The starting design is a nanobody that sits against a helical face of its target, a DUF86 domain-containing protein from Myceligenerans sp. TRM 65318. Every structure here is computed, and every effect on binding is a model's judgement of the interface, not a measurement.

Target: MTDIRQALTEKYGERTVTSLDDFLEHTGMAARLVAVGRDRFFADEFVMLAAEAVAIRLGESINRMDKNFLGDHGHLGLRPILSARHVIAHGYDIIDHEVLWDAYTNDLPPIASAVRRLLDVPEPESATAATLPTS

Starting nanobody: QVQLVESGGGLVQAGGSLRLSCTASGYSFSRLYVAWYRQAPGKERELVAAIFDPDLTGYADSVKGRFTISRDNTKNTVSLQMDSLKPEDTAVYYCNARLFSGSSPSLEEFWGQGTQVTVSS

Predicted complex (target, then binder):
């Protein structure tokens, strides 16, 4: 356990730290889902179902975090994801996969990077350089 | 590369049960997204159920509550338990696995040979 992870555990509890790890894992899954490209994202029922499931998991991980952590670290941008997940979970305003596409493509990557910096975890290998869009 | 072998199909009376199995070689199912599809005569192939990680599953509306997808990583097997079967469930059932590479955006897709399920009234 790194010094920062120990400090976060002591201050906010182990559940918050494991929830941050779970969050990062699911941001990786979201990135892989949008990496199939926009056309396939909207045409492939499997990909759409997976995207919905990942959104639920992202929201669950944030809900498990200590409220003081979320307050002290509002700059990470985690709370807006929770609000979007709530809309998706209700379902009868329909799941707007455009919202998921935009969130996973535009909003989630900088939040994931901020969380990695907090935890002193390196960026995913080759995500910015290899076969993914590296813009 | 990934080879999928399906089993468990057959003939069953309405209200009965069957358990389909799909075993993979070449990759662990814990690293694959796995789904069952079916295709009835004269119809398009449709998604039936999918499993993404140990406890993240999805189902078509027509099978919710009757079918259960599960994964056994020690046997590298994904199963579809089909209960309360109806004649409308008659179809060829296909196992589908998709490899999501962390360094590649390509979605490599693998299909089993299909197994016939026939539900008689």
């Amino acid at each position: 356990m790194t010094d920062i992870r120990q400090a976060l555990t002591e201050k906010y509890g182990e559940r918050t730290v494991t929830s941050l790890d779970d969050f990062l894992e699911h941001t990786g899954m979201a990135a892989r889902l949008v990496a199939v490209g926009r056309d396939r994202f909207f045409a492939d029922e499997f990909v759409m179902l997976a995207a919905e499931a990942v959104a639920i998991r992202l929201g669950e991980s944030i809900n498990r975090m200590d409220k003081n952590f979320l307050g002290d670290h509002g700059h990470l941008g985690l709370r807006p994801i929770l609000s979007a997940r709530h809309v998706i979970a209700h379902g009868y305003d329909i799941i707007d996969h455009e919202v998921l596409w935009d969130a996973y493509t535009n909003d989630l990557p900088p939040i994931a990077s901020a969380v990695r910096r907090l935890l002193d975890v390196p960026e995913p290998e080759s995500a910015t350089a290899a076969t993914l869009p590296t813009s | 590369q990934v080879q999928l072998v399906e089993s468990g199909g057959g003939l069953v009376q309405a209200g009965g049960s069957l358990r389909l199995s799909c075993t993979a070689s070449g990759y662990s199912f814990s690293r694959l997204y796995v789904a069952w599809y079916r295709q009835a005569p004269g119809k398009e192939r449709e998604l039936v159920a999918a499993i993404f990680d140990p406890d993240l599953t999805g189902y078509a509306d027509s099978v919710k509550g009757r079918f259960t997808i599960s994964r056994d990583n020690t046997k590298n097997t994904v199963s579809l338990q089909m209960d309360s079967l109806k004649p409308e469930d008659t179809a060829v059932y296909y196992c589908n696995a998709r490899l999501f590479s962390g360094s590649s955006p390509s979605l490599e897709e693998f299909w089993g040979q299909g197994t016939q399920v026939t539900v008689s009234s």

Numbering is sequential along each chain, not by antibody convention. The binder's Tyr33, Ala35, Phe52 and Arg98 gather around target Phe46, while its Phe100 rests on target Arg32 and Leu33, and its Asp53 pairs with target Arg57. Each step alters the parent, meaning the best design so far.

What does Y33R do in CDR1, where the binder's tyrosine lies against target Met29 and Phe46?

Prediction: It is expected to hurt greatly, and the parent stays. The model cannot place the variant reliably, perhaps because a flexible, charged chain suits these nonpolar neighbours poorly.

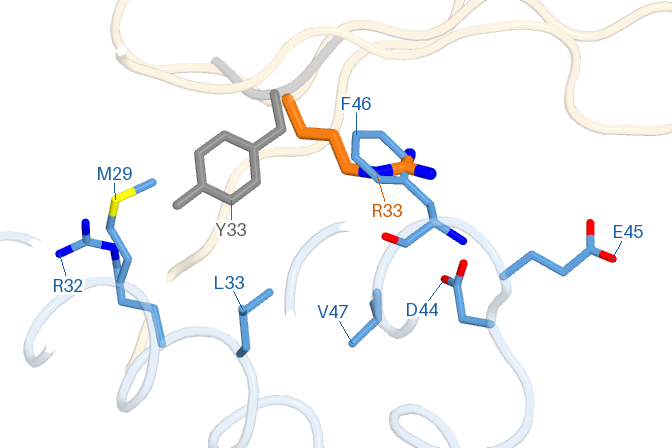
Y33R on the parent's pose near target Met29 and Phe46, with the old side chain gray, the new one orange and target residues blue. Only one of the repeated predictions is pictured each time, with dashes for its possible hydrogen bonds; the text goes by what most predictions agree on, which may be fewer bonds.

What about R98L in CDR3? The binder's arginine touches target Phe46 and forms a salt bridge with target Asp44, but also lies near target Arg40.

Prediction: The variant is far more likely to bind, by the model, and becomes the parent. Leucine keeps the Phe46 contact as the pose shifts. Binder Arg31 now pairs with target Glu25, binder Tyr33 reaches target Val54, and binder Asn96 meets Phe46, though binder Leu56 leaves target Arg57. Relief from charge repulsion and a nonpolar partner for Phe46 probably outweigh the lost salt bridge.

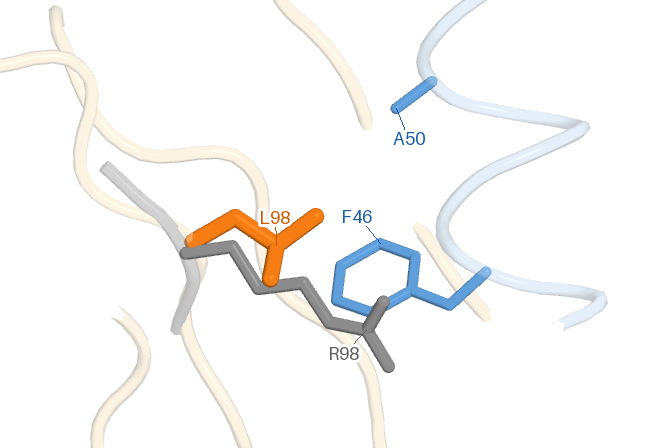
R98L beside target Phe46 and Ala50.

How does L56P fare in CDR2, where the binder's leucine touches target Ala53?

Prediction: A large loss of affinity is expected, so leucine stays. No dependable pose emerges. Proline restricts the backbone and may distort the loop.

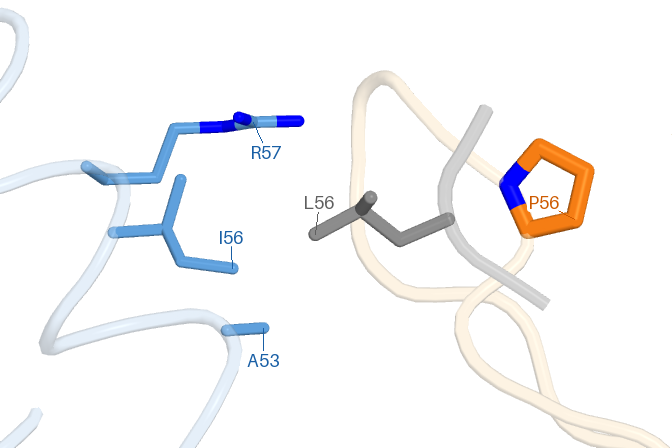
L56P near target Ala53, Ile56 and Arg57.

Does S103G matter, at a CDR3 serine with no consistent target contact?

Prediction: Binding is expected to stay about the same, and the parent is kept. Glycine finds no lasting partner either, so this side chain seems to contribute little.

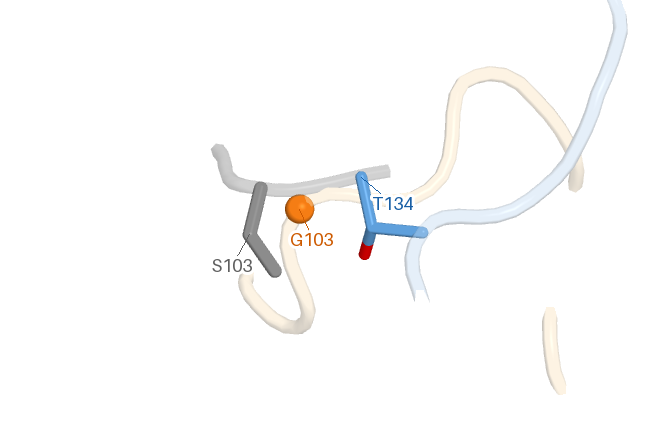
S103G with target Thr134.

What happens with E109D, which shortens a CDR3 side chain paired with target Arg40?

Prediction: The model sees essentially no difference, and glutamate remains. Aspartate makes the same salt bridge, suggesting that either length can deliver the charge.

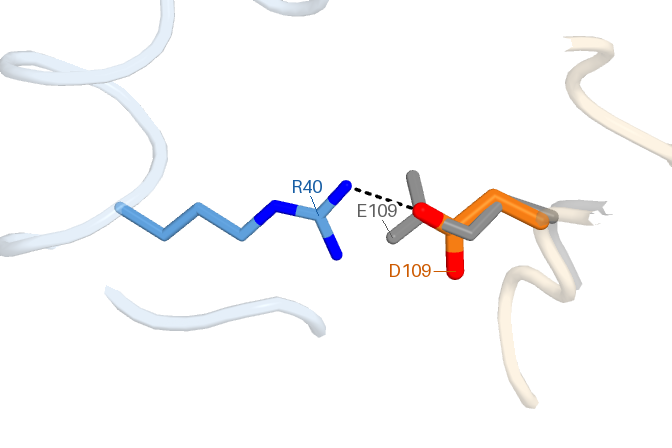
E109D beside target Arg40.

What does Y33L do, given that the binder's tyrosine now spans target Met29, Phe46, Ala50, Ala53 and Val54?

Prediction: Affinity is expected to fall sharply, and tyrosine is retained. The variant has no trustworthy pose. Nonpolar character alone seems insufficient, since leucine lacks the ring's breadth and reach.

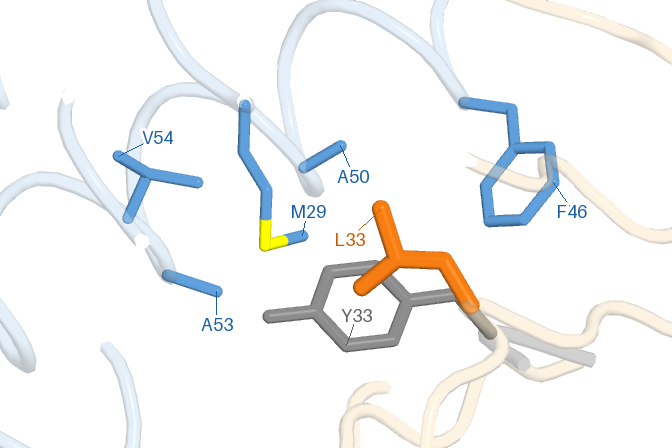
Y33L among target Met29, Phe46, Ala50, Ala53 and Val54.

How do F52W and L98I fare together? In CDR2, binder Phe52 covers target Phe46, Leu49, Ala50 and Ala53, while binder Leu98 touches Phe46.

Prediction: The pair is expected to hurt badly, and neither is kept. The model settles on no clear arrangement. A larger ring or a branch nearer the backbone could crowd Phe46, but the two effects cannot be separated.

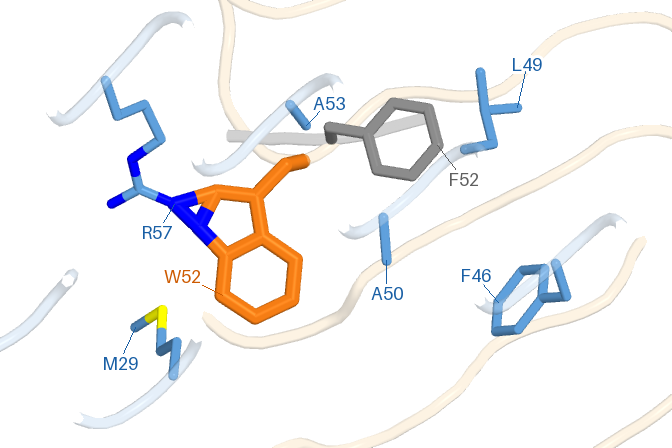
F52W near target Phe46, Leu49, Ala50 and Ala53.

What of A50P, at a CDR2 alanine that also touches target Phe46?

Prediction: This substitution is expected to enhance affinity, and it is carried forward. Proline touches the same residue, so the contacts alone do not explain the gain. Its ring may fit more snugly or steady the backbone.

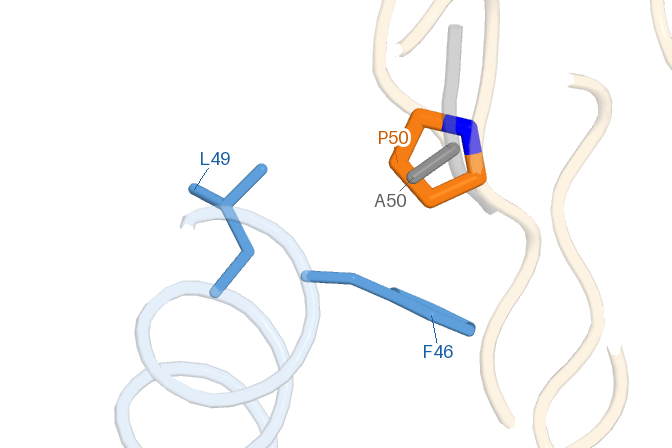
A50P beside target Phe46 and Leu49.

What follows from Y33F, which removes the hydroxyl from the binder ring lying on target Met29, Phe46, Ala50 and Val54?

Prediction: By the model, the variant is less likely to bind, and the parent stands. Phenylalanine keeps all four partners, although binder Leu107 loses touch with target Arg32. The milder penalty than with arginine or leucine suggests that the ring does much of the work. The contacts do not reveal what the hydroxyl adds.

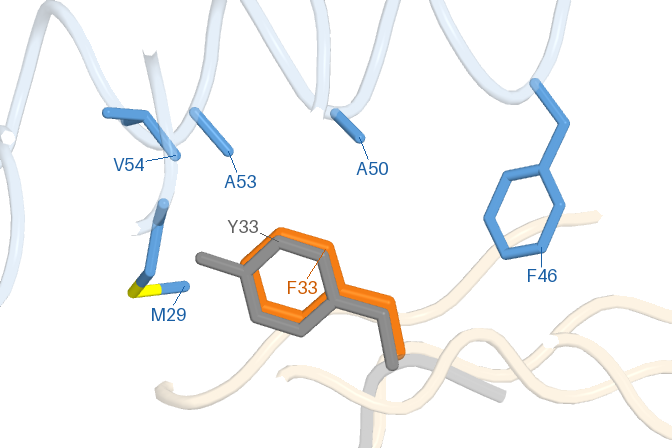
Y33F among target Met29, Phe46, Ala50 and Val54.

What do F29V and G102R do together? Binder Phe29 in CDR1 has no regular target partner, and binder Gly102 in CDR3 only grazes target Arg32.

Prediction: The pair is expected to help, and both enter the parent. Val29 makes no steady contact, whereas Arg102 forms a salt bridge with target Glu25. Binder Asp53 also gains a hydrogen bond to target His26 and rests against target Arg57. The new charge pair is a plausible cause, but neither substitution is tested alone.

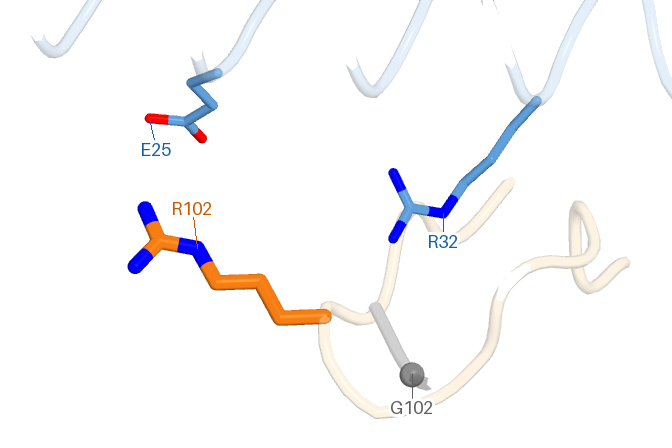
G102R near target Glu25 and Arg32.

How about P50F with D53E, both in CDR2? Binder Pro50 touches target Phe46, and binder Asp53 engages target His26 and Arg57.

Prediction: Together they are expected to reduce affinity greatly, so both are dropped. Phe50 meets target Leu49 instead of Phe46, while Glu53 keeps the His26 bond and makes a backbone hydrogen bond with Arg57. Binder Leu47 moves from target Glu45 to Phe46, and binder Tyr33 loses target Val54. Added bulk may disturb the central packing, though either substitution could be responsible.

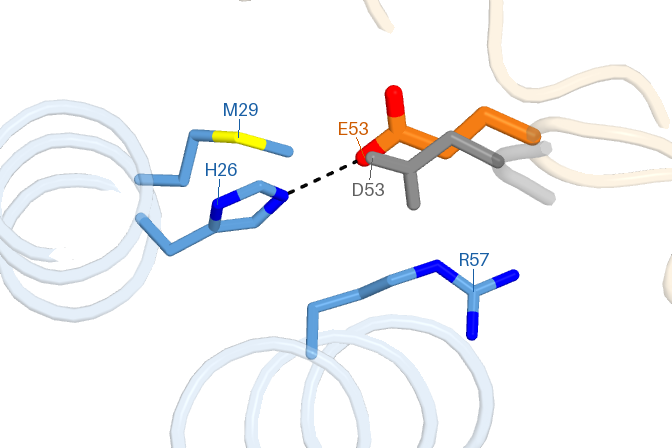
D53E near target His26, Met29 and Arg57.

What does F100L do in CDR3, where the binder's ring lies across target Met29, Arg32 and Leu33?

Prediction: Weaker binding is expected, and phenylalanine stays. Leucine still touches Met29 and Leu33 and has a backbone hydrogen bond with Arg32, but binder Asp53 loses target His26 and Arg57. The broader ring probably seats the binder better.

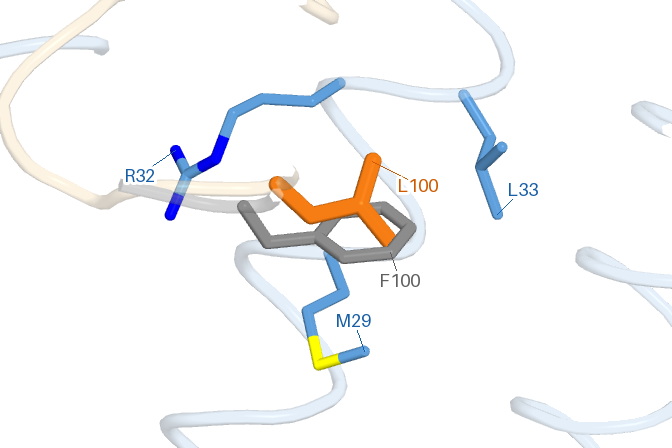
F100L beside target Met29, Arg32 and Leu33.

And A35I with R102H? Binder Ala35 in CDR1 touches target Phe46, and binder Arg102 pairs with target Glu25.

Prediction: The model rates this variant much less likely to bind, leaving the parent unchanged. Its placement is uncertain. Isoleucine may crowd Phe46, and the shorter, mostly neutral histidine may forfeit the salt bridge, but their shares are unknown.

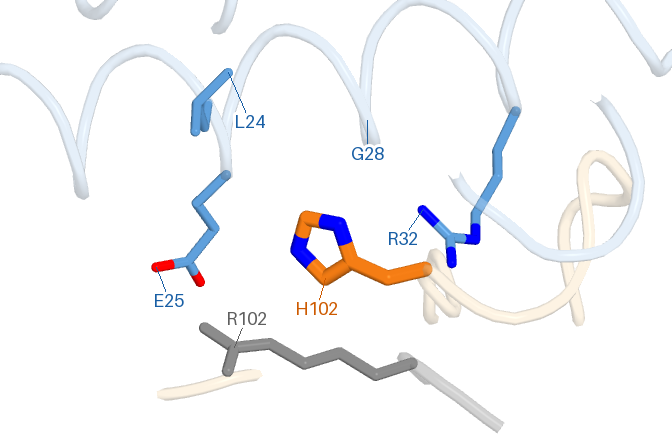
R102H on the parent's pose, near target Glu25 and Arg32.

What happens with P105Y, at a CDR3 proline that just brushes target Arg32 and Ser126?

Prediction: It is expected to hurt, and proline is kept. The binder adopts another pose, with tyrosine hydrogen bonding to target Arg5 and Asp21, making a backbone hydrogen bond with Arg116, and touching Leu24 and Val121. These contacts apparently do not make up for leaving the parent's arrangement.

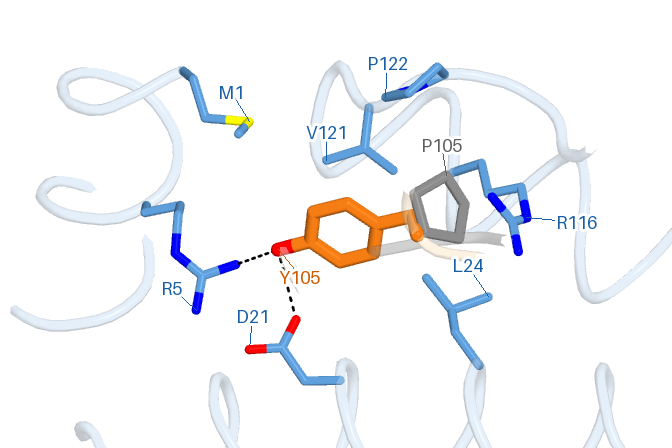
P105Y with target Arg5, Asp21, Leu24, Arg116 and Val121.

What does F52R do to the binder position covering target Phe46, Leu49, Ala50 and Ala53?

Prediction: A steep drop in affinity is expected, so the parent holds. In a different pose, arginine touches Leu49 and pairs with target Glu52. That salt bridge seems a poor trade for a ring covering a nonpolar patch.

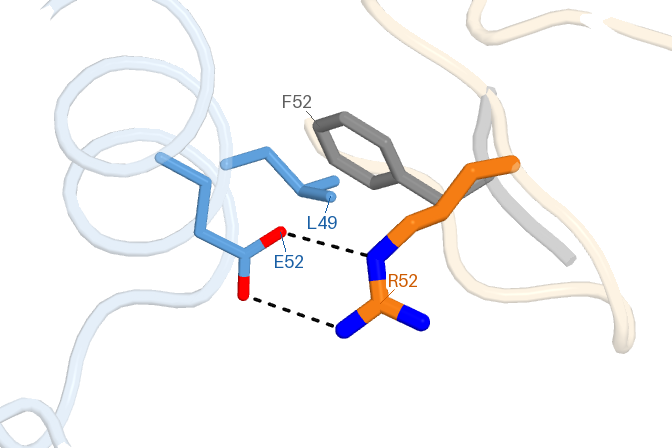
F52R near target Leu49 and Glu52.

The best design overall carries F29V, A50P, R98L and G102R. It is far more likely to bind than the start, by the model, and its interface is predicted with confidence.

Final nanobody: QVQLVESGGGLVQAGGSLRLSCTASGYSVSRLYVAWYRQAPGKERELVAPIFDPDLTGYADSVKGRFTISRDNTKNTVSLQMDSLKPEDTAVYYCNALLFSRSSPSLEEFWGQGTQVTVSS

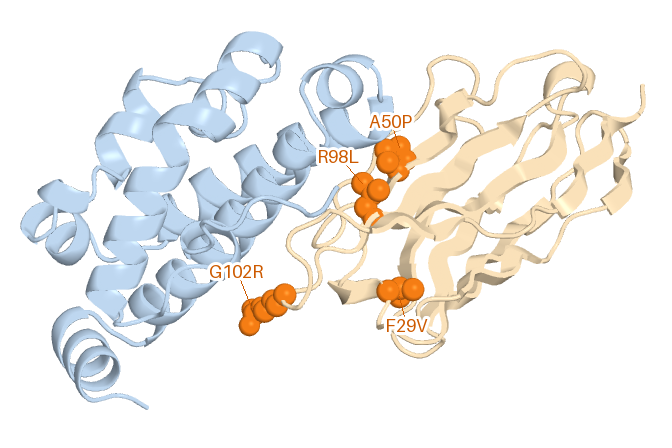
The final complex, with the target pale blue, the binder pale orange and side chains that differ from the start as orange spheres.

What does this target want from a binder? The predictions favor a close, largely nonpolar fit around target Phe46 and its helical neighbours, with tyrosine at binder position 33, phenylalanine at 52, proline at 50 and leucine at 98. They also favor binder Phe100 over target Met29, Arg32 and Leu33, and binder Leu56 beside target Ala53. At the rim, the preferred design sets Arg31 and Arg102 against target Glu25, Asp53 against target His26 and Arg57, and either acidic residue at 109 against target Arg40.

The predictions argue against arginine at binder positions 33, 52 and 98, leucine in place of the rings at 33 and 100, proline at 56 and tyrosine at 105. Extra bulk at 35, 50 or 52 also looks risky, though that evidence comes only from paired substitutions.